Target, a B12 binding domain-containing protein: MLEIAQSNTPYNRQFQALLEEVHSYDRTELMSLLDKALSAWQNDEMLPSQLFSIMNSIDKSVDKVIQTYRNAQPVFICSFSPIITMGALLSKVFLKVRLFDVRLINITSPTDLGLLIKTISSNAPLAVIFSFSLFHFIEMVSAGIKDLLSLKTTYYAGGVAFNLKPEMKHLLPGVVFPLDLFNLVDLLEIQVNE

Starting binder, a nanobody (VHH): EVQLQASGGGLVQAGGSLRLSCAASGSSFRILEMAWYRQSPGKERELVAKSFLRLKDYADSVKGRFTISNDAAKNTVDLQMNSLKPEDTAVYYCNAEYLDYRRPSGRAYDVWGQGTQVTVSS

Here is the predicted structure of the unmutated complex.
């Protein structure tokens, strides 16, 4: 029963064949591969491990083919784990293939949050994106929200924690919650054109 | 909404050639995959050829005779059909899988073109 629900052999063969050539793909091809894989995953046609493998392959390849970013200001993605999460990796790769200069920042303690504040002040990023998997990191950022909002940048947040407890969005006033990654890109594009 | 316009069908003698063309139009979309299907009377619609990135897949019955090609800049897909046989007689349908940037779901959608009749006489 579970094996039948997880099996999609034609999809598995298609993506496996594409991954063998991924190192030779241009940015548009890498973007199309990612977007199709994401659609398959959202339709329950792909395992999380397959999506993770595809994203890692694209992440390794995309830096070799990007020559210019669409904006001089970087976009910070805050990971609340020493091991990169699915949400952080997906956000990183999704934005990289769309020509955003993405920098990953690990935050596991209040000291790391203080360093983030200094880093935002020094670098003036286009945006700061929080990808939350755990509720206590939402509370940690909430405790520093006034200091964060005093900085000149735009804050976005998402992640599986808000799927489980959407009410926790109220802990982060002044933070924007995109509907999905495509909505995040639309919002970032508006910022770039302003 | 994305719409597909197919053309190029007709009547041809066995051994002859035809080229089918399909163009996608609309606003705020991106094509992920395009395909040709066919359906003979009393039979289920079957995949003839599909194109995704650098992969081209063909039904066994058409390998070596049919060639799918696409132009991503023009959002078109063509099917060159050579060495046609009477069993290739069918209504041919183009299909596209696409992203709709006006819908933030991140899900791909399918759209079908109108069929075009291909008839191969013996």
């Amino acid at each position: 029963m579970l094996e039948i629900a997880q099996s999609n052999t034609p999809y598995n063969r298609q993506f496996q064949a594409l991954l063998e050539e991924v190192h030779s793909y241009d940015r548009t091809e890498l973007m199309s591969l990612l977007d199709k894989a994401l659609s398959a995953w959202q339709n329950d046609e792909m395992l999380p491990s397959q999506l993770f493998s595809i994203m890692n392959s694209i992440d390794k390849s995309v830096d070799k083919v990007i020559q210019t970013y669409r904006n001089a200001q970087p976009v910070f993605i805050c990971s609340f784990s020493p091991i990169i999460t699915m949400g952080a990796l997906l956000s990183k790769v999704f934005l990289k293939v769309r020509l955003f200069d993405v920098r990953l920042i690990n935050i596991t303690s209040p000291t790391d949050l203080g360093l983030l504040i200094k880093t935002i002040s020094s670098n003036a990023p286009l945006a700061v994106i929080f990808s939350f998997s755990l509720f206590h990191f939402i509370e940690m950022v909430s405790a520093g929200i006034k200091d964060l909002l005093s900085l000149k940048t735009t804050y976005y947040a998402g992640g599986v924690a808000f799927n489980l407890k959407p009410e926790m969005k109220h802990l982060l006033p002044g933070v924007v919650f995109p509907l999905d990654l495509f909505n995040l890109v639309d919002l970032l594009e508006i910022q770039v054109n302003e | 909404e994305v719409q597909l316009q197919a053309s190029g069908g007709g009547l041809v003698q066995a051994g002859g050639s035809l080229r089918l063309s399909c163009a996608a139009s609309g606003s705020s979309f991106r094509i992920l995959e395009m395909a040709w299907y066919r359906q003979s009377p009393g039979k289920e619609r079957e995949l003839v050829a599909k194109s995704f990135l650098r992969l081209k897949d063909y039904a066994d019955s058409v390998k070596g005779r049919f060639t799918i090609s696409n132009d991503a800049a023009k959002n078109t897909v063509d099917l060159q059909m050579n060495s046609l046989k009477p069993e290739d007689t069918a209504v041919y349908y183009c299909n596209a899988e696409y992203l709709d940037y006006r819908r933030p779901s991140g899900r791909a959608y399918d759209v079908w073109g109108q069929g075009t009749q291909v008839t191969v006489s013996s």

The site is mostly helical, comprising target residues between Q14 and N43 and a patch around F182. Numbering is sequential along each chain, with no antibody scheme. In the binder's CDR1 loop, R30 and E33 form salt bridges with target D35 and K36. In CDR2, F52, L53 and L55 cover a hydrophobic surface around target L18, while R54 reaches target E29. CDR3 extends from target K36 to N43 and F182. All structures and binding changes here are computed rather than measured, and reflect how a structure prediction model rates each variant's interface.

## Design 1: R54F

The CDR2 replacement R54F is predicted to diminish binding greatly. The arginine forms a salt bridge with target E29, hydrogen bonds to the side chain and backbone of S24, and lies against Y25. Phenylalanine cannot supply those polar interactions, which may be why the variant has no reliable placement on the target.

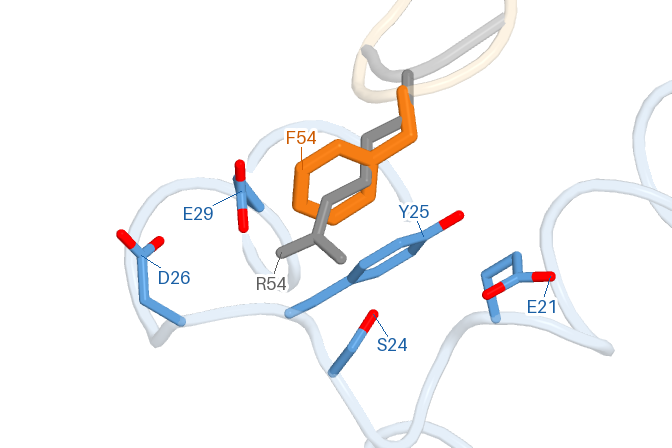
R54F beside target S24, Y25 and E29, with the old side chain in gray, the new one in orange and target residues in blue. Throughout, dashed lines are the polar contacts of just the one model drawn; some don't hold up in repeat predictions, and the text doesn't count them.

## Design 2: L53K

With L53K in CDR2, predicted affinity is lower than for the starting design. The leucine contacts target L18, E29 and L33. Lysine instead meets target Y25 and forms a salt bridge with E29, and the binder sits differently. The new charge pair apparently does not repay the loss of hydrophobic contact.

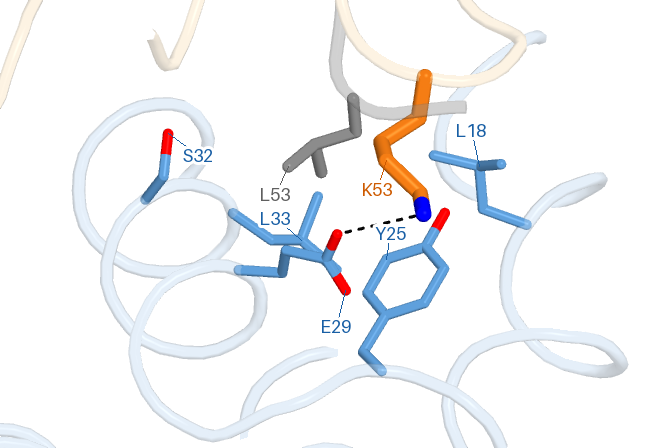
L53K among target L18, Y25, E29 and L33.

## Design 3: L53D, L55Q and Y101W

Combining L53D and L55Q in CDR2 with Y101W in CDR3 makes predicted affinity fall sharply. Both leucines originally touch target L18, and the tyrosine rests on target F182. No dependable complex emerges. Polar side chains probably suit the L18 surface poorly, and aspartate may repel target E29, but the effects cannot be separated.

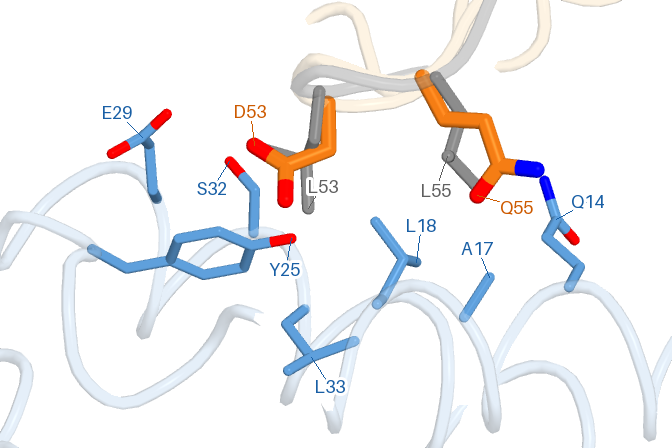
L53D and L55Q laid onto the earlier pose, near target Q14, L18, E29 and L33.

## Design 4: F52N

On its own, F52N in CDR2 is predicted to be very harmful. The starting ring lies against target L18, L33 and K36, whereas the variant's binding position is uncertain. A small polar amide is likely a poor cover for the leucines and the aliphatic stem of the lysine.

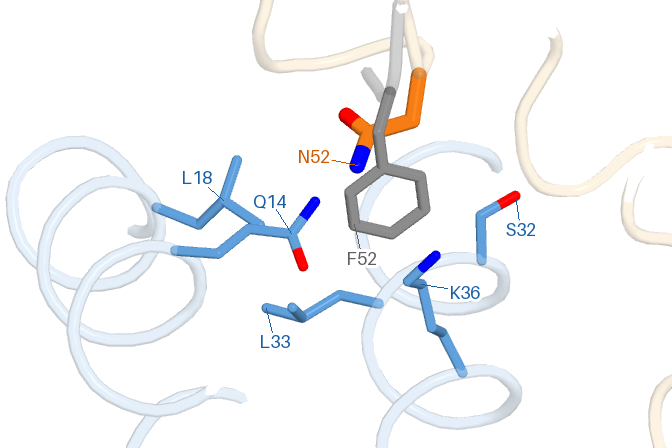
F52N superimposed on the earlier pose, with target L18, L33 and K36.

## Design 5: R30F, R54Y and A108L

Predicted affinity is far lower when R30F, R54Y and A108L alter all three loops together. The arginines' salt bridges to target D35 and E29 become impossible, and a larger side chain appears where the binder's backbone bonds to target S39. Any of these could account for the lack of a credible complex.

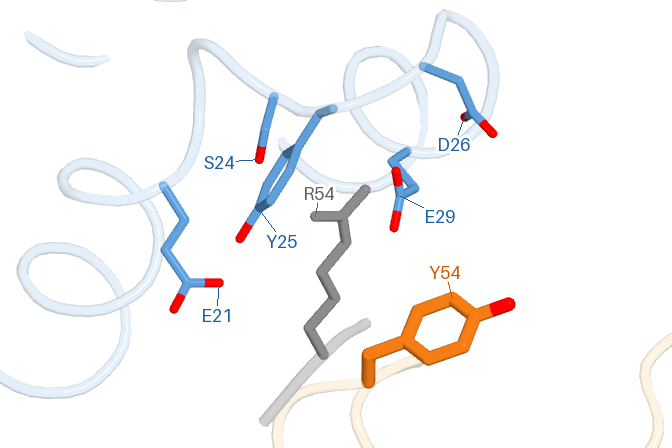
R54Y laid onto the earlier pose, beside target S24, Y25 and E29.

## Design 6: P104N

The CDR3 replacement P104N is predicted to be harmless, though without benefit. Proline only grazes target L179 and D180, and asparagine grazes D180, so the position seems peripheral in this design. Binder L32 also loses its contact with target K36. The replacement is not kept.

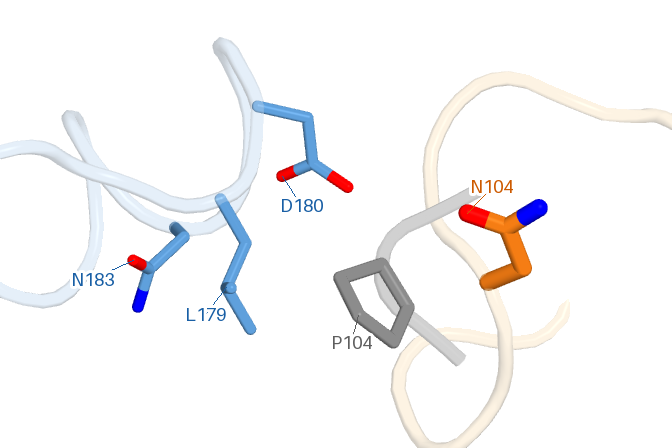
P104N near target L179, D180 and N183.

## Design 7: R54L

Predicted affinity falls steeply with R54L, and the starting sequence remains the best design so far. Leucine can reproduce neither the hydrogen bonds to target S24 nor the salt bridge to E29, and the binder is not placed reliably. Together with R54F, this suggests that hydrophobic contact alone is insufficient here.

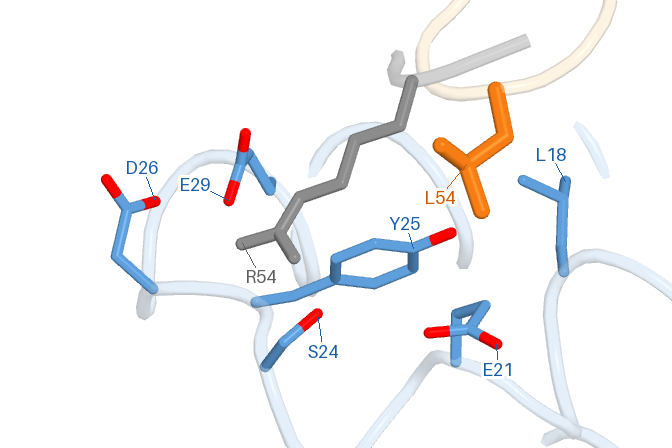
R54L with target E21, S24, Y25 and E29.

## Design 8: R54H, L99V and G106L

Together, R54H in CDR2 and L99V and G106L in CDR3 are predicted to boost binding. Histidine gives up the arginine's bonds to target S24 and E29, but contacts L18 and E21 and hydrogen bonds to Y25, retaining a polar link that phenylalanine and leucine cannot offer. Valine keeps the contacts with target D35 and F182.

Where glycine only skimmed the surface, binder L106 lies against target L38, Q42 and F182, and its backbone bonds to Q42. Binder L32 and F52 also gain contact with target S32. The added packing at 106 is a plausible source of the gain, although no variant isolates it. All three replacements are carried forward.

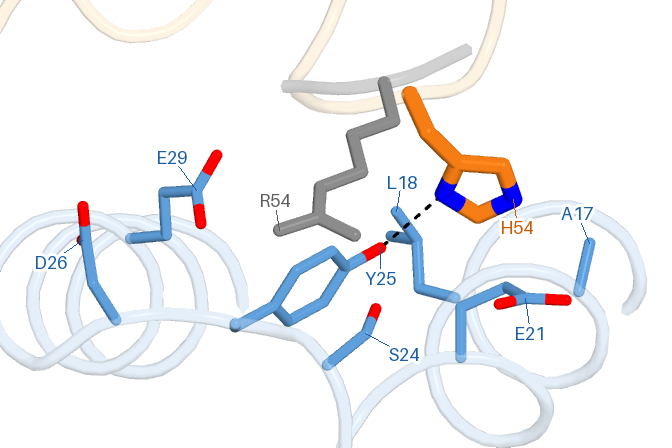
R54H among target L18, E21, Y25 and E29.

## Design 9: R30I, E97Y and L106Q

Relative to design 8, the set R30I, E97Y and L106Q gives much lower predicted affinity. It removes the charges that pair binder R30 with target D35 and binder E97 with target K36, and puts an amide where leucine meets target L38 and F182. No trustworthy arrangement results, and each loss could contribute.

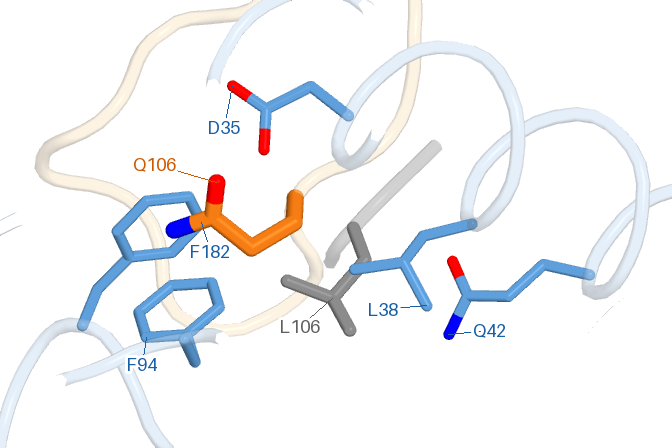
L106Q overlaid on the earlier pose, with target L38, Q42 and F182.

## Design 10: L53F and R107E

Pairing L53F with the CDR3 replacement R107E is predicted to diminish binding severely. In design 8, binder L53 fits among target L18, Y25, E29 and L33, while binder R107 hydrogen bonds to target Q42 and N43. The variant's contacts are unresolved. A rigid ring may crowd the first site, or the shorter, acidic glutamate may suit the second poorly.

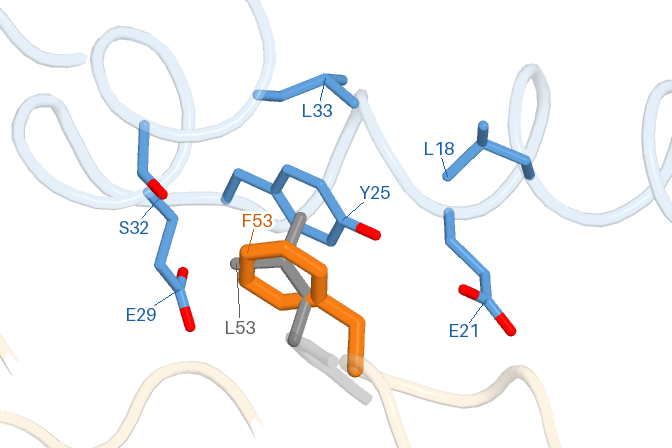
L53F surrounded by target L18, Y25, E29 and L33.

## Design 11: E97Q

Predicted affinity is essentially unchanged by E97Q in CDR3. The salt bridge to target K36 becomes a hydrogen bond, so a neutral polar partner of similar shape appears sufficient. Design 8, with its glutamate, remains the best design so far.

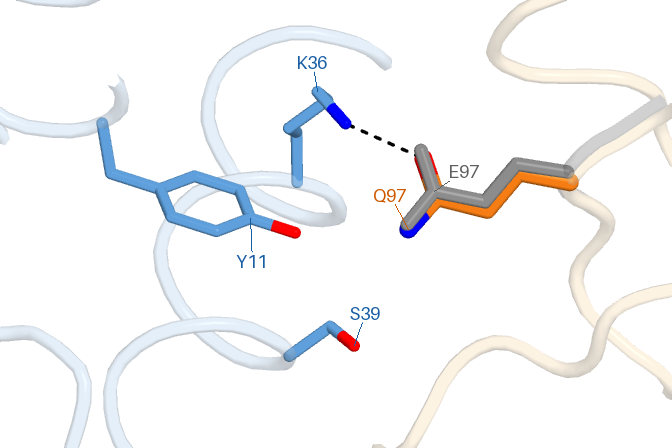
E97Q beside target Y11, K36 and S39.

## Design 12: F52N and L106Y

The combination of F52N and L106Y is predicted to be strongly harmful. It removes the ring that covers target L18, S32 and K36 and enlarges the side chain facing target L38 and F182, leaving no convincing binding mode. Since F52N alone is very damaging in design 4, little can be inferred about tyrosine at 106.

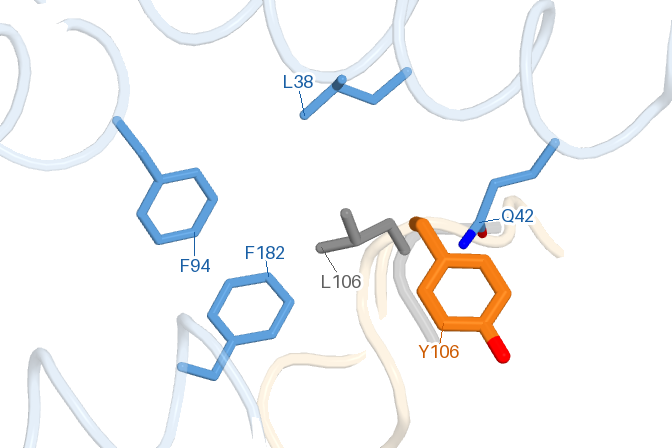
L106Y laid onto the earlier pose, near target L38, Q42, F94 and F182.

## Design 13: L53P and R107L

A large fall in predicted affinity follows L53P with R107L. Proline has less reach than leucine toward target L18 and L33 and may distort CDR2. Leucine at 107 cannot make side-chain hydrogen bonds near target Q42 and N43. With the complex poorly defined, either explanation remains possible.

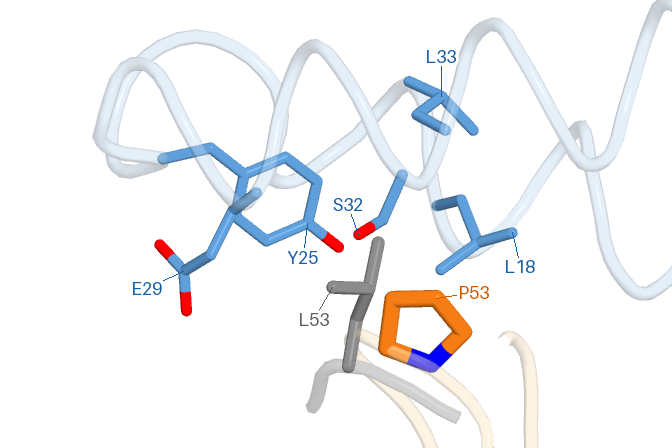
L53P superimposed on the earlier pose, with target L18, Y25, E29 and L33.

## Design 14: L53Y and Y101V

With L53Y and Y101V, predicted affinity is far below that of design 8. Tyrosine adds bulk and a hydroxyl between target Y25 and L33, while valine removes the ring that rests on target F182. The binder's position becomes uncertain, perhaps through crowding at 53, lost contact at 101, or both.

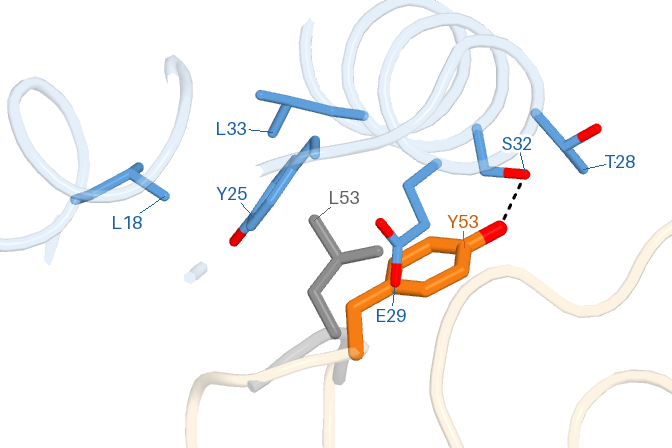
L53Y among target L18, Y25, E29 and L33.

## Design 15: L53H and E97S

Introducing L53H with E97S is predicted to diminish binding markedly. A polar ring replaces leucine beside target L18 and L33, and serine may be too short to reach target K36 as glutamate and glutamine do. No reliable structure is available to distinguish these effects.

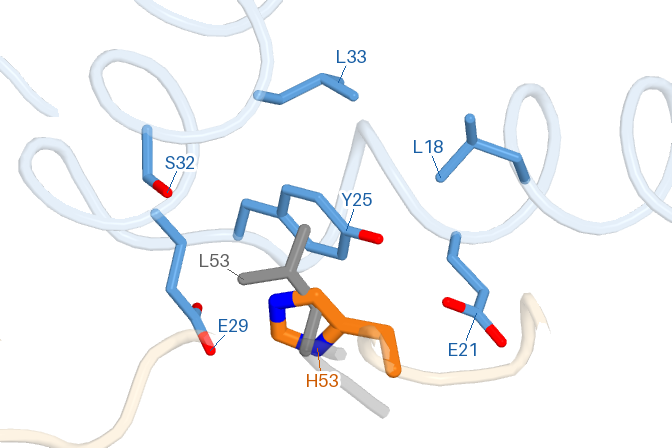
L53H near target L18, E21, Y25, E29 and L33.

## Design 16: H54R and Y101H

Predicted affinity rises above that of design 8 with H54R and Y101H. The restored arginine exchanges histidine's hydrogen bond to target Y25 for bonds to S24 and salt bridges with E21 and E29, while still lying against Y25. Histidine at 101 contacts target F182, as tyrosine did. Binder L53 loses contact with target Y25, and binder L106 with target L38.

Arginine's match to this acidic patch is an attractive explanation, but the two replacements are not tested separately. Both are retained in the new best design so far.

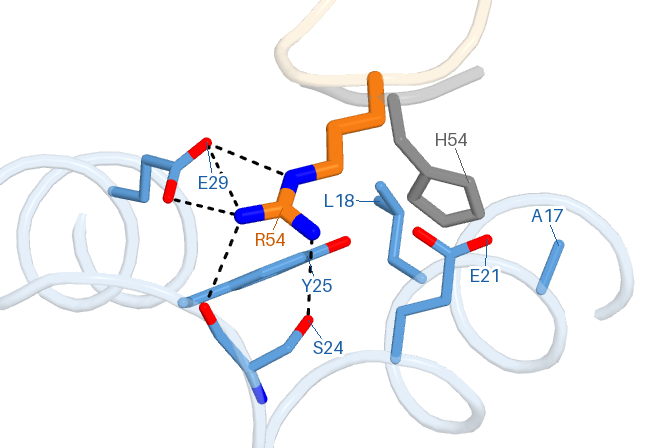
H54R with target E21, S24, Y25 and E29.

## Design 17: A108G

Added to design 16, A108G in CDR3 is predicted to be helpful. Alanine's backbone hydrogen bonds to target S39, whereas glycine hardly meets it. Instead, target S39 gains hydrogen bonds from binder E97 and the backbone of binder R107, and binder P104 takes over from H101 against target F182. The salt bridge from binder R54 to target E21 is lost, as is the contact of binder L32 with target K36.

Glycine's flexibility may let the loop settle into a better fit, so that the benefit arises through other residues. The replacement is carried forward.

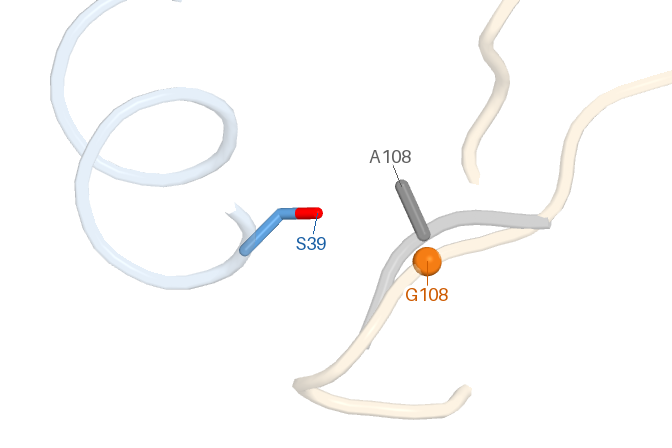
A108G beside target S39.

## Design 18: L53Y and S105V

Against design 17, L53Y with the CDR3 replacement S105V gives far lower predicted affinity. The leucine sits against target Y25, E29 and L33, while the serine only brushes target F182. The variant cannot be placed with confidence. Tyrosine at 53, shared with design 14, is the likelier cause, although valine could also disturb the loop.

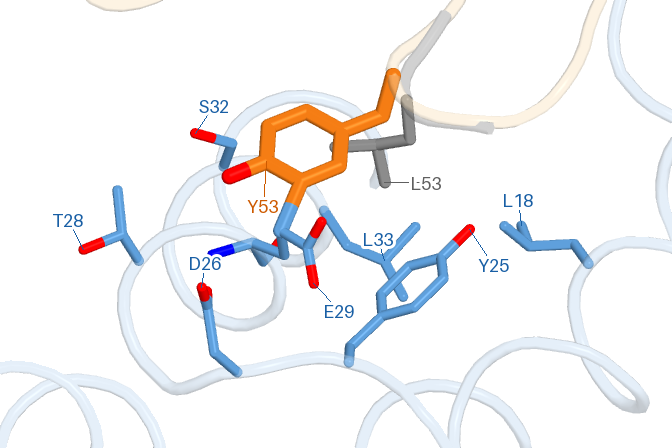
L53Y with target L18, Y25, E29 and L33.

## What the target wants from a binder

Design 17 is the best overall, with much higher predicted affinity than the starting nanobody. It carries L99V, Y101H, G106L and A108G, all in CDR3.

Its sequence is: EVQLQASGGGLVQAGGSLRLSCAASGSSFRILEMAWYRQSPGKERELVAKSFLRLKDYADSVKGRFTISNDAAKNTVDLQMNSLKPEDTAVYYCNAEYVDHRRPSLRGYDVWGQGTQVTVSS

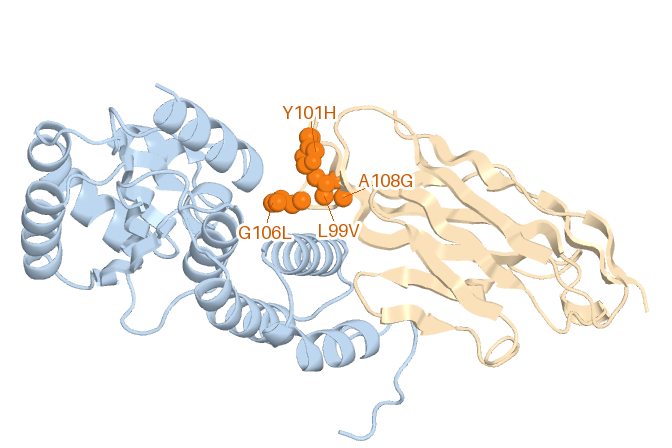
The whole final complex, with the target in pale blue, the binder in pale orange and side chains that differ from the start as orange spheres.

The predictions favor a hydrophobic CDR2 over target L18 and L33, with phenylalanine at binder position 52 and leucines at 53 and 55. Every design that replaces L53 fares worse, although only lysine is tested alone. Position 54 favors a polar side chain able to carry positive charge: arginine complements target S24 and E29, and histidine is tolerated in combination.

Along the target helix, the favored design keeps binder R30 paired with target D35, and binder E33 and E97 with target K36, with glutamine an apparently adequate alternative at 97. In CDR3, it places nonpolar V99, P104 and L106 against target F182, uses R107 to hydrogen bond to target Q42 and N43, and has a flexible glycine at 108.

The predictions argue against a small polar residue at binder position 52, lysine at 53 and purely hydrophobic residues at 54. With less certainty, because the evidence comes from combined replacements, they also discourage aspartate, proline or aromatic rings at 53, and the removal of the arginines at 30 and 107.